# Mutations in a minibinder against endoribonuclease HigB

The target was endoribonuclease HigB from Pseudomonadota.

Target sequence: MAAAGGAQSPVNIAIRIAFMYTIRMIKSFRHKGLERFFLTGSKAGITAAHAEKLQIRLTALHAATGPGDMNAAAWKLHPLTGQTPKKQDVEGHWSIWVTGNWRLTFFFEGTDAVLVDYQDYH

Starting binder sequence: SEKEYIIKIAKALEEEIKDKYDKDDDDDDDDDDDDDDDKKALMAIAEKIIDNPEEFMKKKSIQTVLAVLLRVYIILNR

Predicted structure:
Amino acid sequence: MAAAGGAQSPVNIAIRIAFMYTIRMIKSFRHKGLERFFLTGSKAGITAAHAEKLQIRLTALHAATGPGDMNAAAWKLHPLTGQTPKKQDVEGHWSIWVTGNWRLTFFFEGTDAVLVDYQDYH
Amino acid sequence: SEKEYIIKIAKALEEEIKDKYDKDDDDDDDDDDDDDDDKKALMAIAEKIIDNPEEFMKKKSIQTVLAVLLRVYIILNR
Repeated sequence: MAAAGGAQSPVNIAIRIAFMYTIRMIKSFRHKGLERFFLTGSKAGITAAHAEKLQIRLTALHAATGPGDMNAAAWKLHPLTGQTPKKQDVEGHWSIWVTGNWRLTFFFEGTDAVLVDYQDYH
Repeated sequence: SEKEYIIKIAKALEEEIKDKYDKDDDDDDDDDDDDDDDKKALMAIAEKIIDNPEEFMKKKSIQTVLAVLLRVYIILNR
């Protein structure tokens, strides 16, 4: 093997390490395809056309220490109460706009996002 | 120190975000700027790290700060 991954950069190694540590800071997802996308970059479980917007919003969520950090004007940060049409409890969760009717929702346990979900608001 | 490295990286990313926005702003495209707010959100992440790196590292850990900075870098260089 002439150059054991000769194009392997320190950035790729750091990305893999960061992904391992990143899991601990977004503690849980309700949406498995979104979780896979966040952890691996795989678009198989999400609408591929949404990937760029989700990547930015998930990066912001990863950095956030509370819901107020998700307050970009176009994201229309909004608290949720009660249940979704699918009867999931979202009391105390927050919602941001992604595209069309799709919303990214999350709850904060202290500085950690949990129960991250992605759903069409139809 | 680790703080100084993190601030340096965050400032470099802030400059890259500004350069990307300046090029977009120089275009004749006058459409609604949904992408502009997305780019502003990346800037806010960098500025938060620059403004209070010690507090951020205590609340999130240094590993998370580095991971966030790398994610921003990847977004800018995709």

All structures and outcomes were computed rather than measured.

## Ala41 to Met, Ala67 to Ser

In binder helix 2, Ala41 rested on target Trp75; in helix 4, Ala67 grazed target His62. With Met and Ser substituted, the complex was predicted to be tighter than the starting one, and this design became the reference.

Met41 additionally reached target Ala60 and Met70, and Ser67 hydrogen-bonded to target His62. Fuller nonpolar packing, the new bond, or both may have helped.

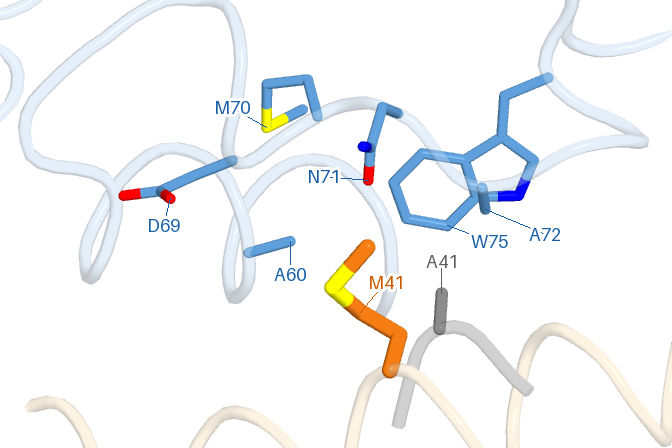
Ala41 to Met (old side chain gray, new orange) beside target Ala60, Met70 and Trp75 (blue). Only one of the repeated predictions is pictured each time, with dashes for its possible hydrogen bonds; the text follows the consensus of the predictions, so the two can differ.

## Lys8 to Ser, Glu16 to Ile, Val72 to Tyr

Binder Lys8 and Glu16, in helix 1, had no lasting target contact, while Val72 brushed target Thr59. With these mutations, predicted affinity fell sharply.

No reliable binding arrangement emerged. Tyr72 may have been too bulky, although the helix 1 mutations could also have contributed.

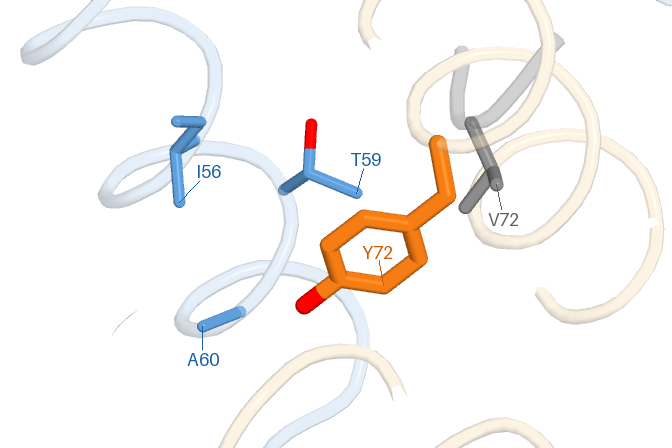
Val72 to Tyr near target Ile56, Thr59 and Ala60.

## Val68 to Ile, Arg71 to Phe

In binder helix 4, Val68 lay against target His62 and Ala63. Arg71 contacted target Phe38 and Thr59 and hydrogen-bonded to the Phe38 backbone. The mutated binder was predicted to interact more weakly than the reference.

Ile68 kept the same partners, while Phe71 gave up the hydrogen bond and added target His62. The binder shifted, possibly because the larger Ile68 and the new ring crowded that histidine.

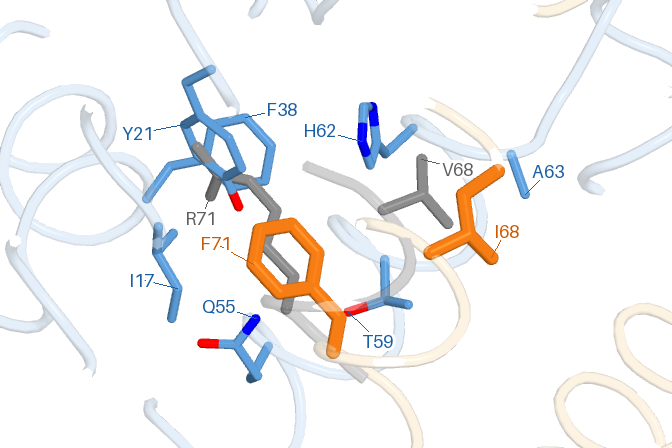
Arg71 to Phe and Val68 to Ile near target Phe38, Thr59, His62 and Ala63.

## Asp24 to Lys, Asp37 to Ser, Arg71 to Phe

Binder Asp24 had no stable target partner. Asp37 touched target Ala72 and Ala74, bonding to the Ala74 backbone, and Arg71 lay on target Phe38 and Thr59. This variant had higher predicted affinity and became the reference.

Lys24 remained unpaired, Ser37 added a hydrogen bond to the target Ala73 backbone, and Phe71 contacted target Met20, Phe38, Thr59 and His62. The ring plausibly suited this largely nonpolar patch. Its presence here also cast suspicion on Ile68 in the preceding design, though neither was isolated.

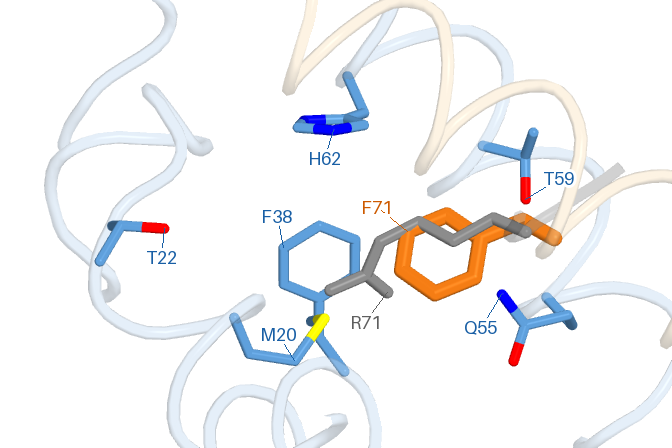
Arg71 to Phe among target Met20, Phe38, Thr59 and His62.

## Met41 to Arg, Lys59 to Asn

Binder Met41 nestled among target Ala60, Met70, Ala72 and Trp75, and Lys59, in helix 3, leaned on target Thr65. The complex bearing both mutations was predicted to be far looser than the reference.

Arg41 bonded to the target Asp69 backbone but lost Met70 and Ala72, while Asn59 made only glancing contact. Placing a charge in a nonpolar pocket was a likely cost.

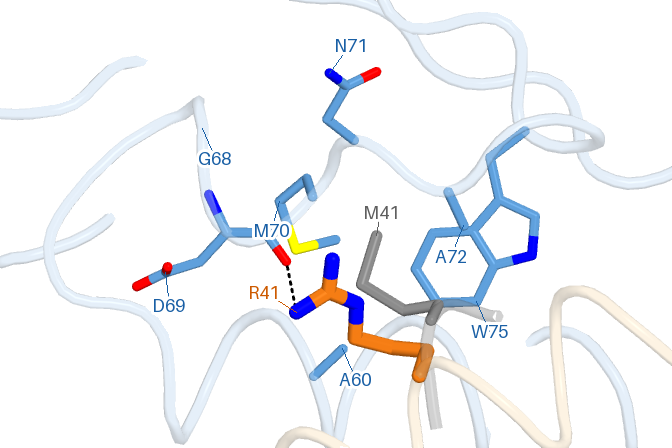
Met41 to Arg near target Ala60, Asp69, Met70 and Trp75.

## Tyr21 to Phe, Gln63 to Asn, Val68 to Ile

Binder Tyr21 skimmed target Ile56, Gln63 met target Phe19 and Ile23, and Val68 met target His62 and Ala63. With the mutations introduced, predicted affinity fell.

Phe21 and Ile68 kept their partners, but the shorter Asn63 lost its own. Reduced reach or extra bulk at position 68 could have been responsible.

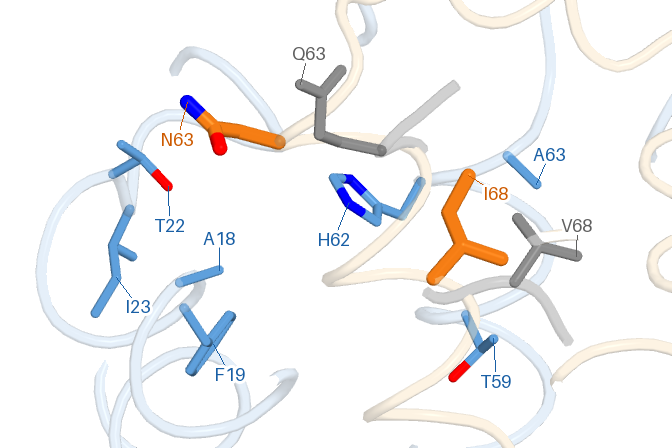
Val68 to Ile and Gln63 to Asn near target Phe19, Ile23, His62 and Ala63.

## Asp35 to Tyr, Thr64 to Met, Ile75 to Tyr

Binder Asp35 formed a salt bridge with target Lys53. Thr64 touched target His62 and bonded to the Arg24 backbone, and Ile75 lay on target Gln55 and Ile56. The predicted interaction of the mutant was much weaker than that of the reference.

The binder could not be placed with confidence. All three side chains grew, so crowding was plausible, as was the loss of polar bonds.

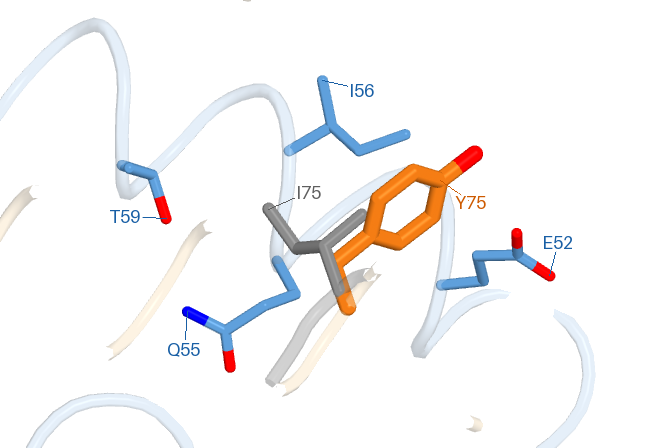
Ile75 to Tyr, overlaid on the earlier pose, near target Gln55, Ile56 and Thr59.

## Asp38 to Glu, Leu42 to Ser, Lys48 to Tyr

In binder helix 2, Asp38 paired with target Lys53 and Arg57, bonded to Trp75 and, like Leu42, touched target Ile56. Lys48 paired with target Asp69. This variant's predicted affinity was far below the reference.

Its position on the target was uncertain. Losing leucine's nonpolar bulk and lysine's charge may have mattered, as may lengthening residue 38.

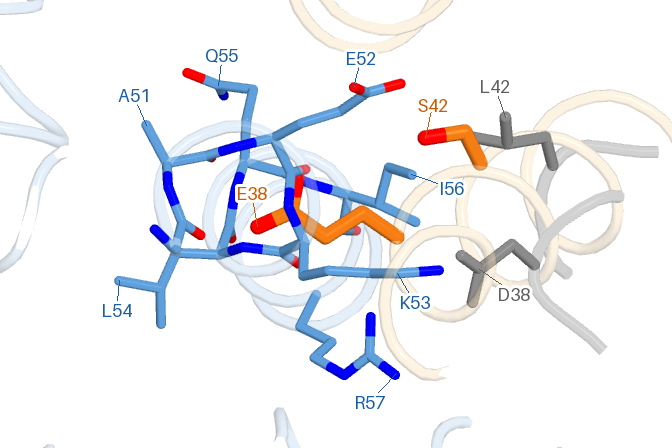
Asp38 to Glu and Leu42 to Ser, overlaid on the earlier pose, near target Lys53, Ile56 and Arg57.

## Tyr5 to Leu, Asp38 to Ser

Binder Tyr5 made no steady target contact, whereas Asp38 engaged target Lys53, Ile56, Arg57 and Trp75. The mutant complex was predicted to be tighter, and this design became the reference.

Leu5 stayed off the interface, and Ser38 retained only target Ile56. Binder Asp31 took over pairing with target Lys53 as other salt bridges disappeared. The contacts did not explain the gain, but the charge at position 38 appeared dispensable.

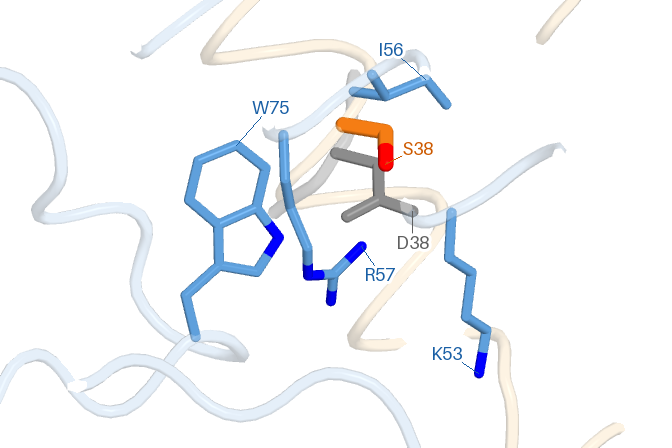
Asp38 to Ser near target Lys53, Ile56, Arg57 and Trp75.

## Tyr21 to Phe, Asp31 to Glu, Phe71 to Leu

Binder Tyr21 grazed target Ile56, Asp31 paired with target Lys53, and Phe71 covered target Phe38, Thr59 and His62. With these mutations, modelled affinity fell.

Each replacement kept its partners, but binder Lys60 and Thr64 lost contacts with target His62. Leucine may have filled the neighboring patch less well than the ring.

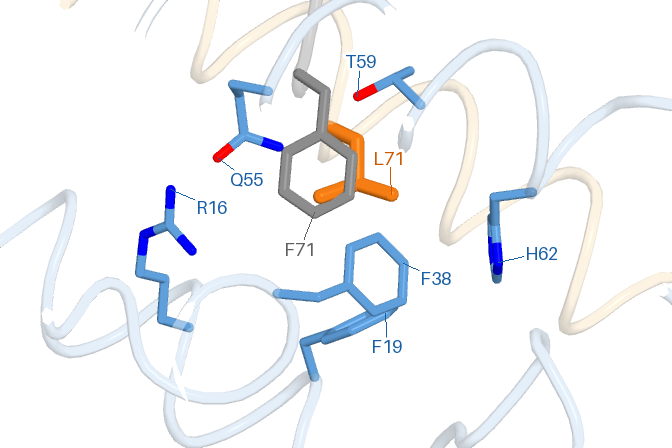
Phe71 to Leu near target Phe38, Thr59 and His62.

## Phe56 to Asp, Lys60 to Met

In binder helix 3, Phe56 rested on target Ala63. Lys60 touched target Met25, Ala63 and Thr65 and hydrogen-bonded to the backbones of His62, Ala64 and Thr111. The mutated binder was expected to interact more weakly than the reference.

Asp56 lost contact, and Met60 retained only target Ala63. Methionine lacks the amine that supplied those hydrogen bonds, which probably contributed.

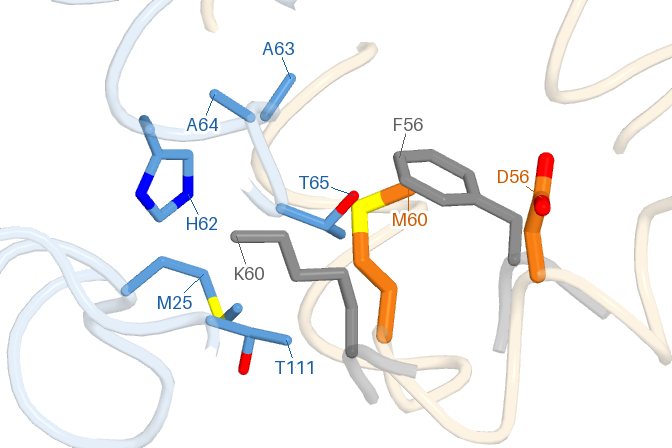
Lys60 to Met and Phe56 to Asp near target His62, Ala63, Ala64 and Thr111.

## Ile45 to Val, Gln63 to Asn

Binder Ile45 spanned target Ala60 and Ala63, while Gln63 now only brushed target Thr22 and Ile23. The variant's predicted affinity was lower than that of the reference.

Val45 no longer reached target Ala60, Asn63 lost contact, and binder Lys60 lost its bond to target His62. The shorter side chains probably left gaps.

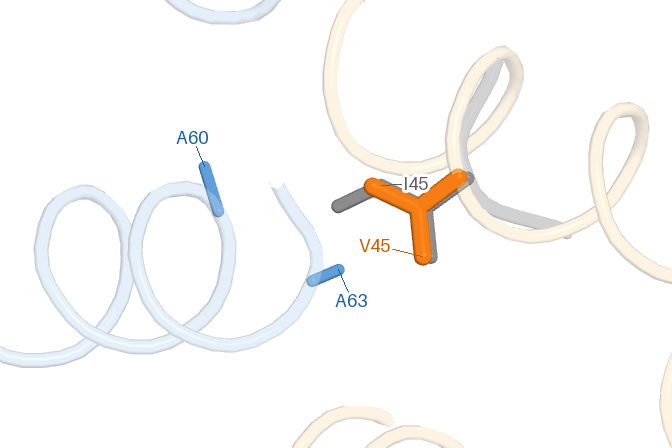
Ile45 to Val beside target Ala60 and Ala63.

## Ile45 to Val, Val68 to Ile

Binder Ile45 and Val68 shared target Ala63, also touching target Ala60 and His62, respectively. The complex with these residues swapped was predicted to be looser than the reference.

Val45 again lost target Ala60, and Ile68 gained no partner. Extra bulk at one position apparently did not compensate for its removal at the other.

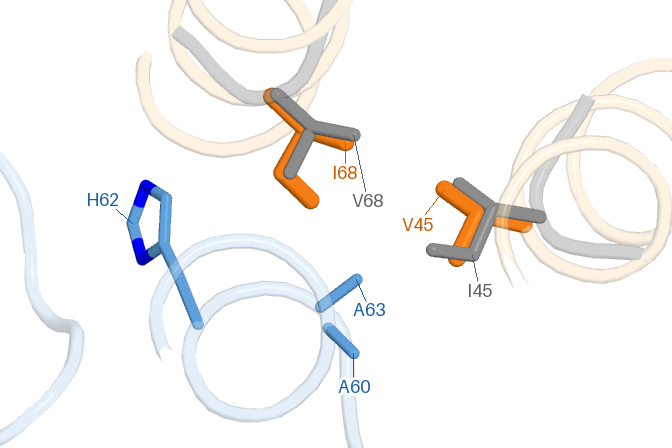
Val68 to Ile and Ile45 to Val near target Ala60, His62 and Ala63.

## Asp31 to Tyr, Asp34 to Gln, Lys60 to Val

Binder Asp31 and Asp34 paired with target Lys53 and Arg57, respectively, while Lys60 bonded to the target backbone at His62, Ala64 and Thr111. With all three replaced, predicted affinity dropped steeply.

No dependable pose was found, perhaps because polar anchors in two separate regions were removed together.

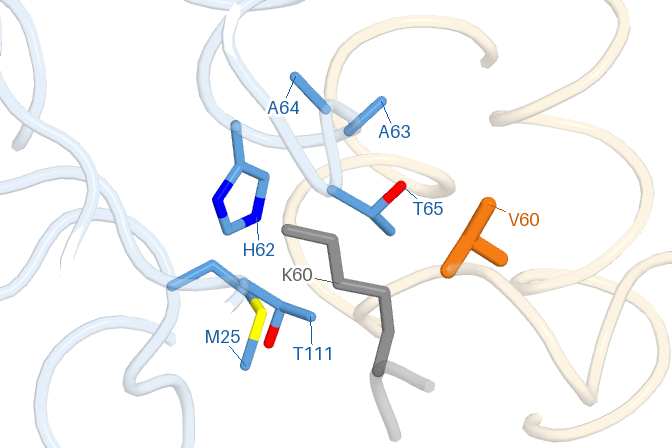
Lys60 to Val, overlaid on the earlier pose, near target His62, Ala64 and Thr111.

## Lys60 to Arg, Phe71 to Tyr

Binder Lys60 held its backbone hydrogen bonds to the target, and Phe71 lay on target Phe38, Thr59 and His62. Carrying both mutations, the binder formed a weaker predicted interaction than the reference.

Tyr71 added target Met20 and a bond to the Phe38 backbone, but Arg60 kept only target Met25. Positive charge alone seemed insufficient at position 60, where lysine's compact amine may have fitted better.

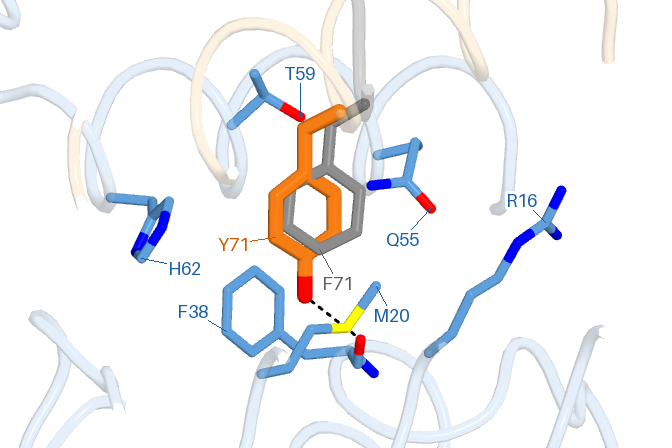
Phe71 to Tyr near target Met20, Phe38, Thr59 and His62.

## Asp31 to Trp, Met41 to Lys, Leu70 to Tyr

Binder Asp31 paired with target Lys53, Met41 occupied the pocket beside target Trp75, and Leu70 skimmed target Ile15 and Phe19. This variant's predicted affinity was much lower than that of the reference.

Neither new ring held a target contact. Lys41 bonded to target Asn71 and the Asp69 backbone but left Ala60 and Met70. The binder shifted, and its Phe71 lost target Phe38 and His62. As with arginine, a charge at position 41 was a plausible cause.

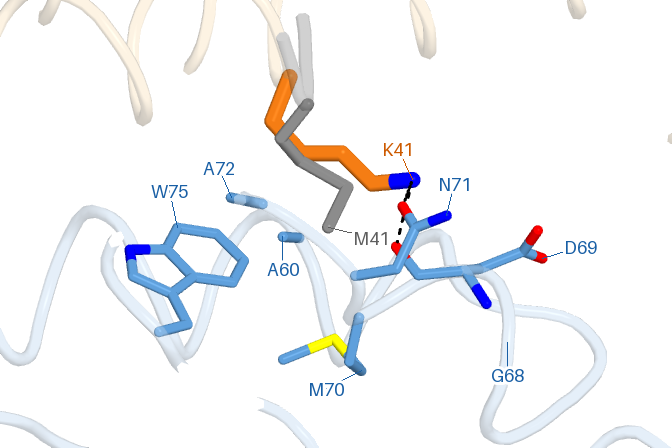
Met41 to Lys near target Asp69, Met70, Asn71 and Trp75.

## Ile45 to Tyr, Val68 to Gln

Binder Ile45 and Val68 together covered target Ala60, His62 and Ala63. The mutant complex was predicted to be far looser than the reference.

No convincing pose remained. This closely packed surface may have lacked room for either larger, more polar side chain.

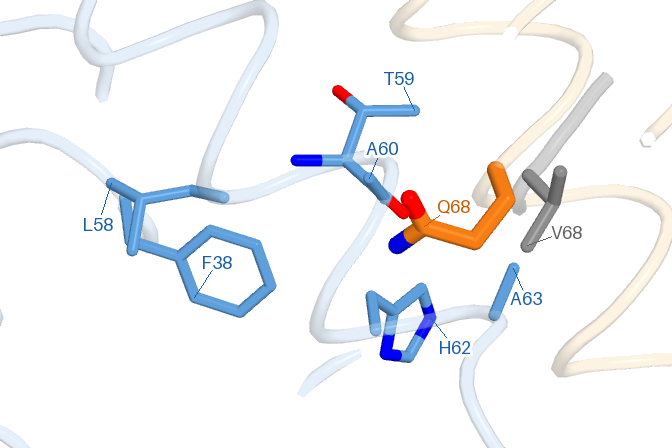
Val68 to Gln, overlaid on the earlier pose, near target Thr59, His62 and Ala63.

## Resulting sequence

The best design carried Tyr5 to Leu, Asp24 to Lys, Asp37 to Ser, Asp38 to Ser, Ala41 to Met, Ala67 to Ser and Arg71 to Phe. It was predicted to bind far more tightly than the starting binder, with a confidently modelled interface.

Final binder sequence: SEKELIIKIAKALEEEIKDKYDKKDDDDDDDDDDDDSSKKMLMAIAEKIIDNPEEFMKKKSIQTVLSVLLFVYIILNR

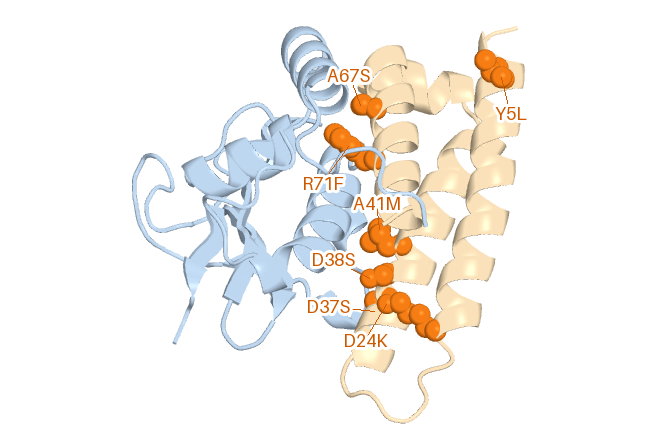
The final complex, with the target pale blue, the binder pale orange and side chains differing from the start as orange spheres.

## What the predictions favored

Because mutations were always combined, individual preferences remained inferences. The predictions favored a closely fitted nonpolar center: binder Met41 in the target Ala60, Met70 and Trp75 pocket, Ile45 and Val68 over target Ala63, and an aromatic residue at 71 against target Phe38, Thr59 and His62. Binder Phe56 and Ile75 extended this packing.

Around it, they favored binder Lys60 for bonding to the target backbone, small polar serines at 37, 38 and 67, and complementary charges: binder Asp31, Asp34 and Lys48 opposite target Lys53, Arg57 and Asp69.

Changes to avoid, according to the predictions, included a positive charge at binder position 41, replacing Lys60, resizing Ile45, enlarging Val68, and introducing tyrosine at 72 or 75.